Side-chain replacements in a minibinder for a Paraglaciecola substrate-binding protein

A glutamate juts from a helix of the target, placing a negative charge beside a stretch of hydrophobic surface. The target is a transporter substrate-binding domain-containing protein from Paraglaciecola, and the site also takes in several of its strands. The binder is a 66-residue minibinder with two strands and two helices.

Target sequence: MEIEILPMPFARRIKELRQGNLDLLVGLQREDDEQDEVVYIAPSYETLRHTFFMRKPDIVQLVNFNDLRTLRIGVTRNAKYFERFNRETELIMVPVSTLAQKVALLQKGRIDTFIHFQESALPLIRDMGLQDAIVLAQYQPIEVNNYYVTISQNSPLFKQKHLVETAVREAIANGEFATIRREHYLSLAD

Starting binder sequence: MPKIRIYLSEGEPGVQPRPESLPEDEDERRRFLRHVLVTFAALQEVSDAEELERAFRRLMKKAAAR

A model of the two together, with the target as the first chain:
Amino acid sequence: MEIEILPMPFARRIKELRQGNLDLLVGLQREDDEQDEVVYIAPSYETLRHTFFMRKPDIVQLVNFNDLRTLRIGVTRNAKYFERFNRETELIMVPVSTLAQKVALLQKGRIDTFIHFQESALPLIRDMGLQDAIVLAQYQPIEVNNYYVTISQNSPLFKQKHLVETAVREAIANGEFATIRREHYLSLAD
Amino acid sequence: MPKIRIYLSEGEPGVQPRPESLPEDEDERRRFLRHVLVTFAALQEVSDAEELERAFRRLMKKAAAR
């Protein structure tokens, strides 16, 4: 049995997992209308907060949720964020594939803000040399999001679900998700 | 050989990480899966295939040392 790592856009990853073309995916949130083909490995391995990023002179334009209604908001295509935001139908969302594309659109003035979790966005912004130009908005959502390891029910890995569950629990107990993430981001920033 | 296809990052077609064989021993397999999972969680936003492979190898080594 081999592990093959396949690069593809986030929007496609969920589709390919449901279709059985991927066996394992990391970084999914649980949804109310989940598909039977996707198995969420409990417990969630990480709890993260999504935040908004803006050009530094403009941060006063976003101080609460309702200010979003006048802004063009960069989002990752098919990504889920926090519940209040996910339920919105009147916001102007500009879907893109990557965080780097969100940053580029923000610099070019094609969006007014983008949403992302700060644990990855801040180090990448710093690595790009933009830490003085692109900053957190004044509005800071308090909602947190739980992230899961997922497997396809049609995968050979499903027969070994107990190994995946045990691996997740051990990694949480040892603090490995947080430690390895911090080591990666420190290698980018410092 | 059966392959477990894992995908975590965005990338262009034509550059892909190398496949990895799973250990036959169950305890070694669990430990290997643990290291893979924590590494992919850390790299979920990495989109460049060369950066992904380099970071994956570096982080797998760090995870294995724990």

All structures and effects described here come from computation, and none is measured by experiment. Each variant carries one replacement in the binder and is compared with the reference, the best design so far, which at first is the starting binder.

Suppose Leu37Trp is introduced into the binder: what happens to its binding? It is predicted to weaken greatly. Leu37, on the binder's first helix, rests against target Leu24 and Val149. With tryptophan there, the complex cannot be modelled reliably, which suggests that the large ring does not fit this hydrophobic spot.

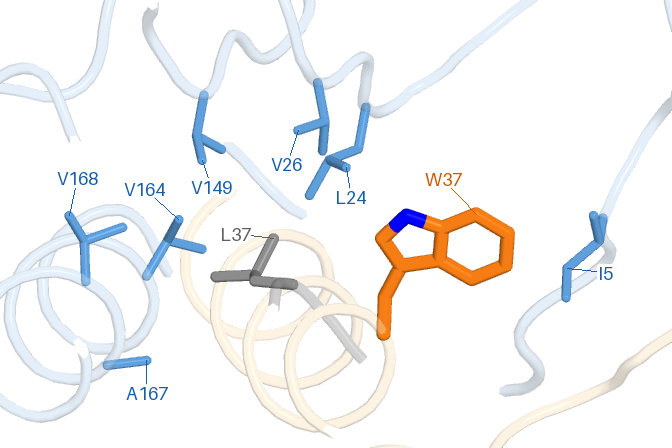
Leu37Trp is laid onto the reference pose, with the old side chain gray, the new one orange and target residues, including Leu24 and Val149, blue. These views use one predicted model apiece and draw its polar contacts as dashes; the text follows the consensus of the predictions, so the two can differ.

Does Arg58Ser strengthen binding to the target? No, predicted binding stays about the same. Arg58, on the binder's second helix, hydrogen-bonds to target Ser187, whereas the short serine makes no lasting contact. A few strand contacts also disappear, yet neither they nor this bond seem essential.

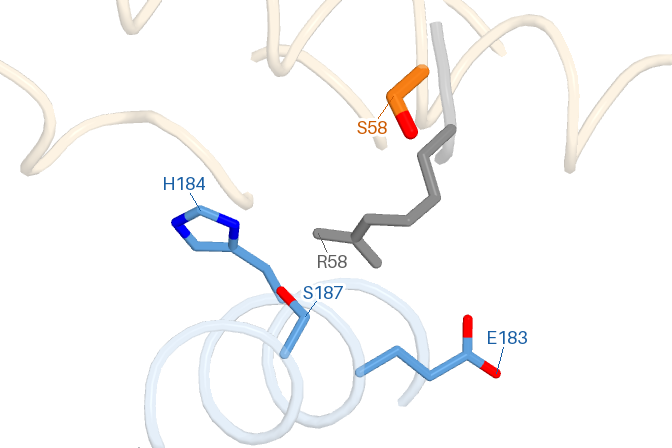
Arg58Ser is shown with target Glu183, His184 and Ser187.

Is binding gained or reduced with Ile6Trp? Neither; it is essentially unchanged in the prediction. Ile6, on the binder's first strand, touches target Leu24 and forms backbone hydrogen bonds with target Glu4 and Leu6. Tryptophan instead lies against target Ile3 and Ile5, and this hydrophobic contact may offset what is lost.

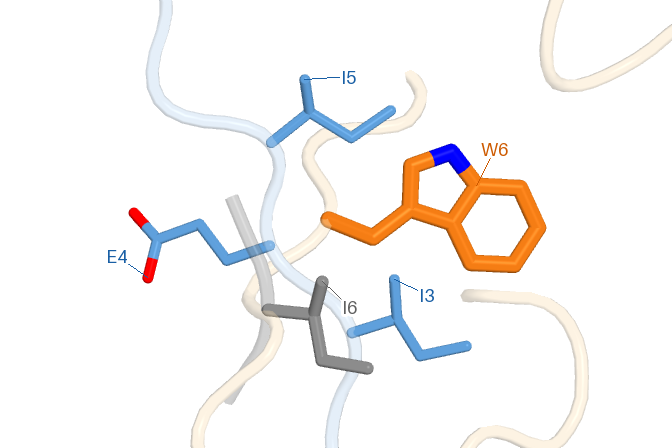
Ile6Trp is shown with target Ile3, Glu4 and Ile5, the old binder laid onto the new pose.

Is Glu45His harmful or helpful to the complex? Harmful, by the prediction. Glu45, in the loop between the binder's helices, hydrogen-bonds to target His116 and sits against target Phe117 and Ser120. Histidine keeps the latter contacts but loses His116, for which a carboxylate is probably the better partner.

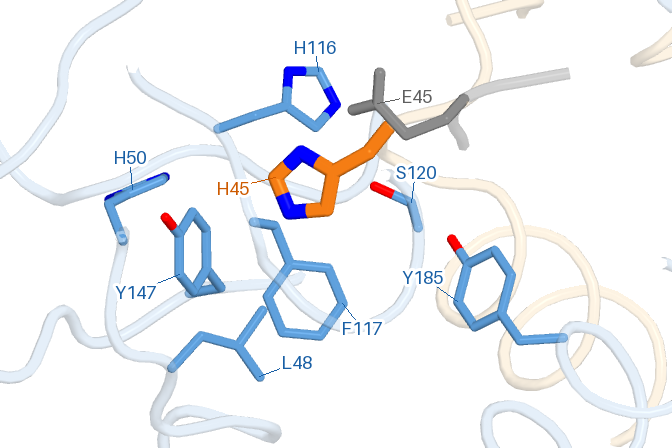
Glu45His is shown among target residues including His116, Phe117 and Ser120.

What happens to binding if Ile4Arg is introduced? Little change is expected. Ile4, on the binder's first strand, touches target Met1 and Leu157. Arginine keeps Met1 and trades Leu157 for target Asp23 and Pro156. The backbone hydrogen bonds to target Glu2 and Glu4 survive, which may be why the replacement is tolerated.

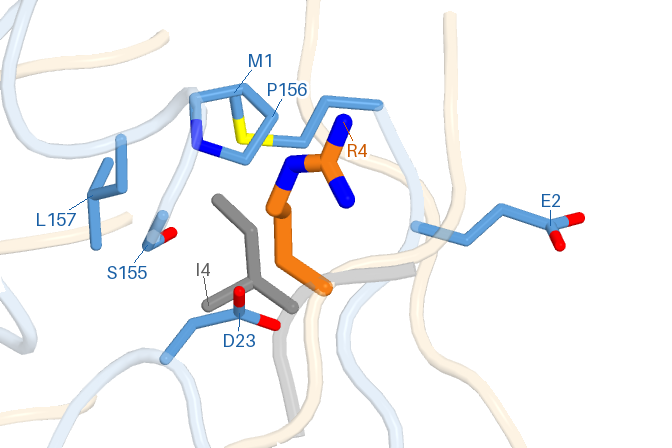
Ile4Arg is shown near target Met1, Glu2, Asp23, Pro156 and Leu157.

Does Ala42Glu strengthen binding? No, predicted binding becomes much weaker. Ala42, on the binder's first helix, nestles against target Ile180 and Arg181, and the variant has no dependable placement. Although glutamate could in principle pair with that arginine, the space is probably too tight for a longer, charged side chain.

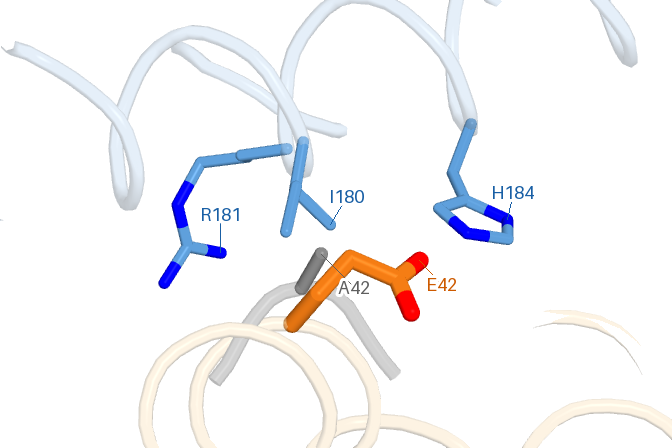
Ala42Glu is shown with target Ile180, Arg181 and His184.

Is binding gained or reduced with Glu45Gln? Reduced, according to the computation. Glutamine has nearly the shape of the binder glutamate that meets target His116, but the modelled arrangement becomes uncertain. Since histidine also does worse here, the negative charge is plausibly what matters.

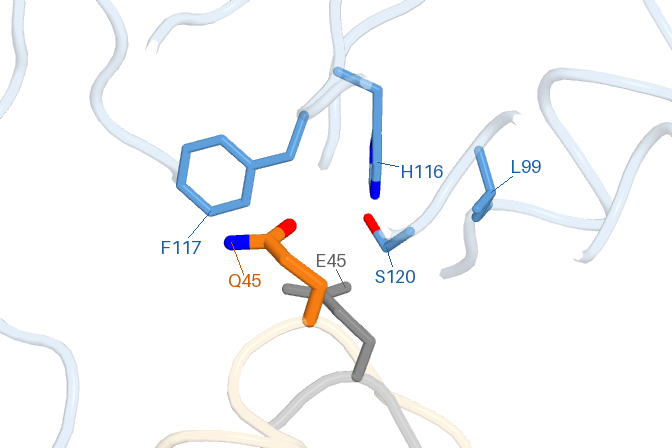
Glu45Gln is shown with target Leu99, His116, Phe117 and Ser120.

Is Arg30Glu harmful or helpful to the complex? It is predicted to be harmful. Arg30, on the binder's first helix, lies along target Leu163, Thr166 and Ala167 and forms a salt bridge with target Glu170. The variant yields no trustworthy pose, likely because reversing the charge turns attraction into repulsion.

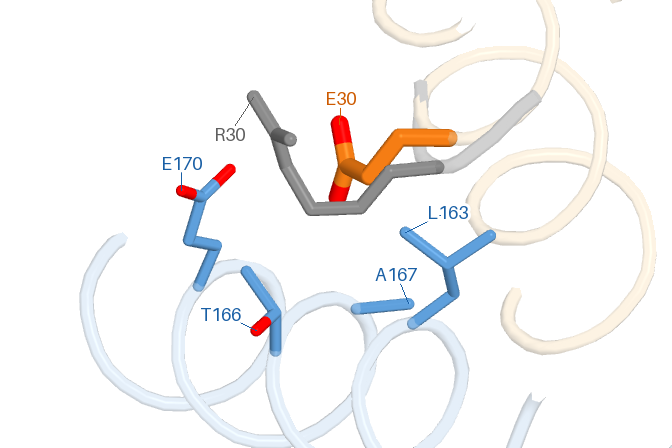
Arg30Glu is shown with target Leu163, Thr166, Ala167 and Glu170.

Suppose the binder carries Arg34Glu: how does its binding respond? It is expected to weaken sharply. One helical turn beyond binder Arg30, Arg34 forms salt bridges with target Glu170 and Glu176 and covers target Ala167 and Ala171. The variant cannot be placed with confidence, and a glutamate between those acidic residues would presumably be repelled.

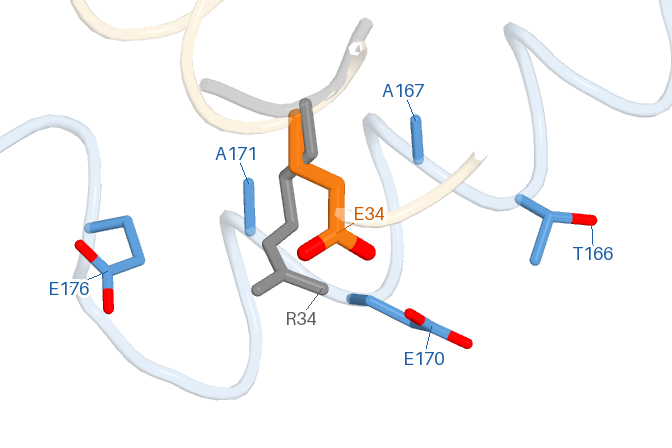
Arg34Glu is shown near target Ala167, Glu170, Ala171 and Glu176.

Does Arg34Tyr strengthen binding? No, computed binding is far weaker, and again no reliable pose emerges. Tyrosine offers a broad surface but cannot replace the salt bridges to target Glu170 and Glu176. Avoiding repulsion therefore seems insufficient, and the position appears to need arginine's positive charge or flexible reach.

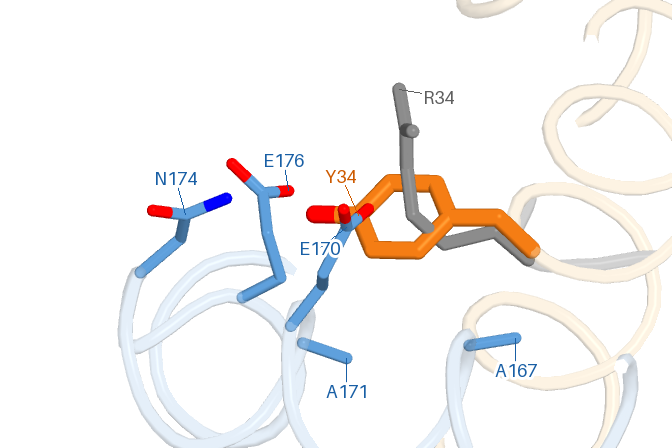
Arg34Tyr is shown near target Glu170, Ala171, Asn174 and Glu176.

Is binding gained or reduced with Pro17Val? Gained, and the predicted gain is large. Pro17, on the binder's second strand, leans on target Ile5 and Pro7. With valine the pose shifts, and the backbone at this position hydrogen-bonds to target Asp23. Binder Val15 now pairs with the backbone of target Asp23 and Leu24, and the backbone of binder Glu12 bonds to target Arg13, while binder Arg5 lets go of target Gly20 and Asn21. Proline lacks a backbone NH and valine favors extended structure, so the replacement probably helps this strand pair with the target. This variant becomes the reference, and Pro17Val is carried forward.

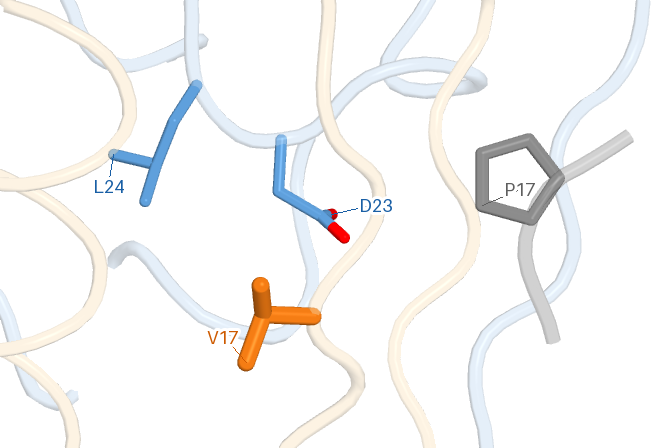
Pro17Val is shown with target Asp23 and Leu24, the old binder laid onto the new pose.

Is Ala49Pro harmful or helpful to the complex? Neither; it is modelled as roughly neutral. Both alanine and proline only graze target Ile5. The position lies near the start of the binder's second helix, where proline is often tolerated.

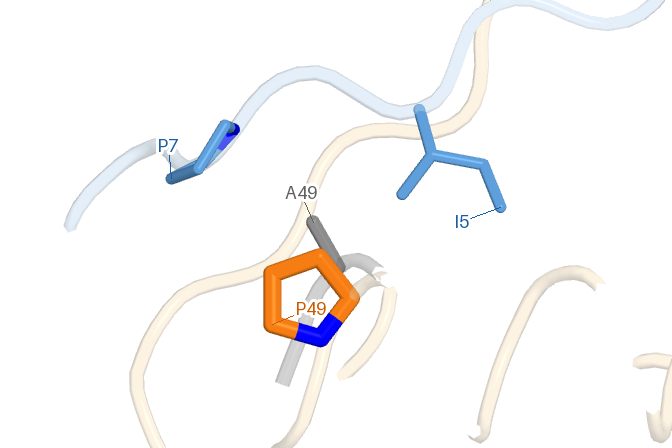
Ala49Pro is shown with target Ile5 and Pro7.

Suppose Ile6Pro is introduced: what happens to binding? It is predicted to weaken. In the current reference, binder Ile6 touches target Ile3 and Ile5 and pairs with the backbone of target Glu4 and Leu6. Proline, having no NH to donate, keeps all of these except the bond to Glu4. Tryptophan gives up the backbone bonds without penalty in the starting binder, so the cost here may also reflect proline's rigidity or the shifted pose.

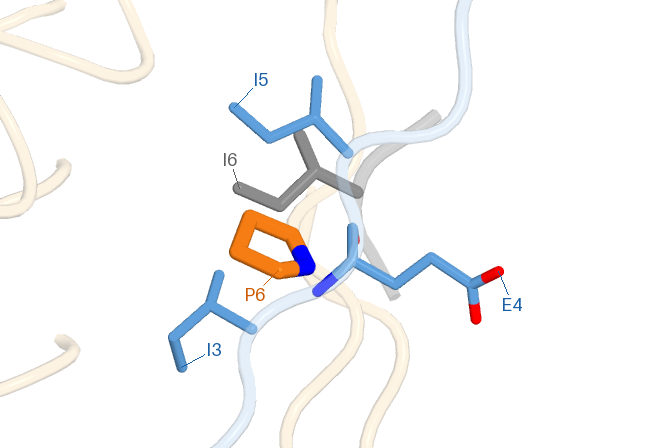
Ile6Pro is shown with target Ile3, Glu4 and Ile5.

Does Ile4Arg strengthen binding now that the binder carries Val17? No, predicted binding gets weaker. Arginine preserves the contact with target Met1 and the backbone bond to target Glu2, but this time the bond to target Glu4 is lost, along with some contacts from the binder's helices. That difference may explain why a replacement that is neutral in one pose is costly in another.

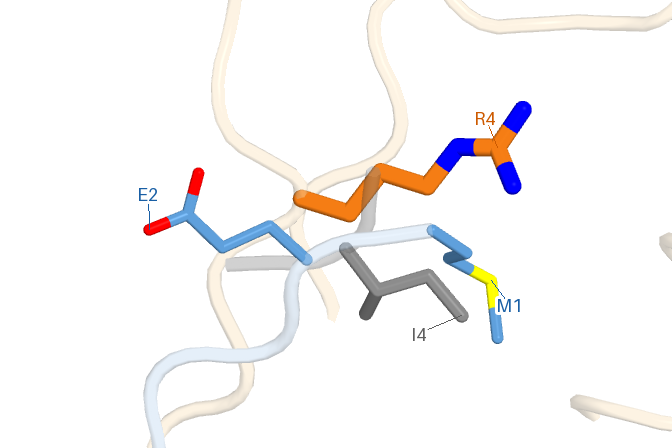
Ile4Arg is shown with target Met1 and Glu2.

Is binding gained or reduced with Leu59Ile? Neither; computed binding hardly moves. Leu59, on the binder's second helix, meets target Ile180 and His184, while isoleucine reaches only His184. The exact shape of this hydrophobic side chain appears to matter little.

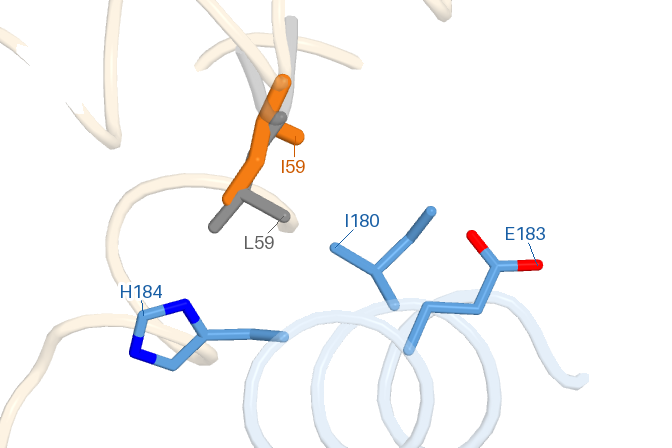
Leu59Ile is shown with target Ile180, Glu183 and His184.

Is Pro19Phe harmful or helpful to the complex? Helpful, in the prediction. Pro19, on the binder's second strand, rests on target Pro156 and Leu157. Phenylalanine keeps Leu157, extends over target Asp23 and Leu24, and hydrogen-bonds to Asp23 through its backbone. Elsewhere, binder Lys3 gains a salt bridge with target Glu2, and binder Val15 gives up its pairing with target Asp23 and Leu24. The freed NH and the aromatic ring may both contribute. Pro19Phe is kept in the new reference.

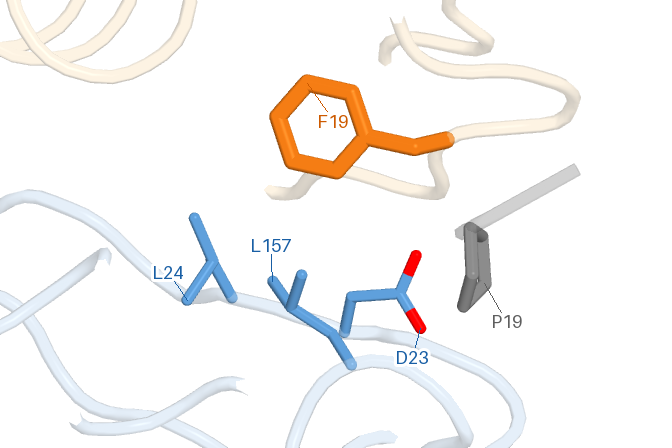
Pro19Phe is shown with target Asp23, Leu24 and Leu157, the old binder laid onto the new pose.

The best design overall is Pro17Val/Pro19Phe, which has a confidently modelled interface and is predicted to bind far better than the starting binder.

Final binder sequence: MPKIRIYLSEGEPGVQVRFESLPEDEDERRRFLRHVLVTFAALQEVSDAEELERAFRRLMKKAAAR

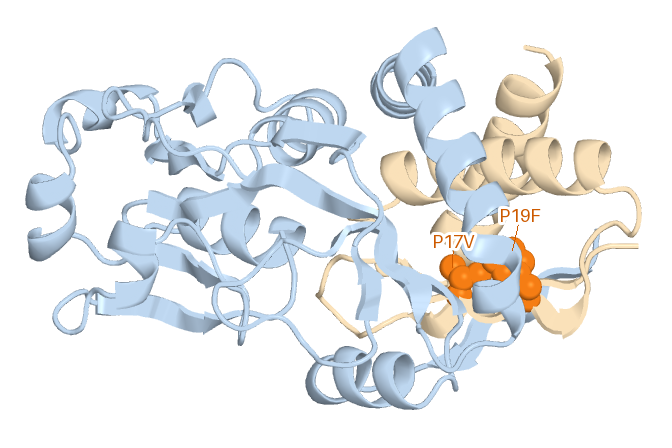
The whole final complex is shown with the target pale blue, the binder pale orange and the Pro17Val/Pro19Phe side chains as orange spheres.

The predictions favor a binder whose strands pair with the target's backbone. In the final design, the first strand runs along target Glu2 to Met8, while on the second, binder Val15 pairs with target Val26 and binder Val17 with target Asp23 and Leu24. Valine at binder position 17 and phenylalanine at 19 are preferred, with isoleucine retained at 4 and 6. Proline is best avoided at 6, 17 and 19, as is arginine at 4 once Val17 is present.

On the binder's first helix, the predictions favor arginines at 30 and 34, facing the acidic patch of target Glu170 and Glu176, a medium-sized hydrophobic residue such as leucine at 37, and a small one such as alanine at 42. They disfavor glutamate at 30, 34 or 42, tyrosine at 34 and tryptophan at 37. In the following loop, glutamate is preferred at 45, although its bond to target His116 is absent from the final model. The second helix looks more forgiving, with little predicted effect from the replacements tried at 49, 58 and 59.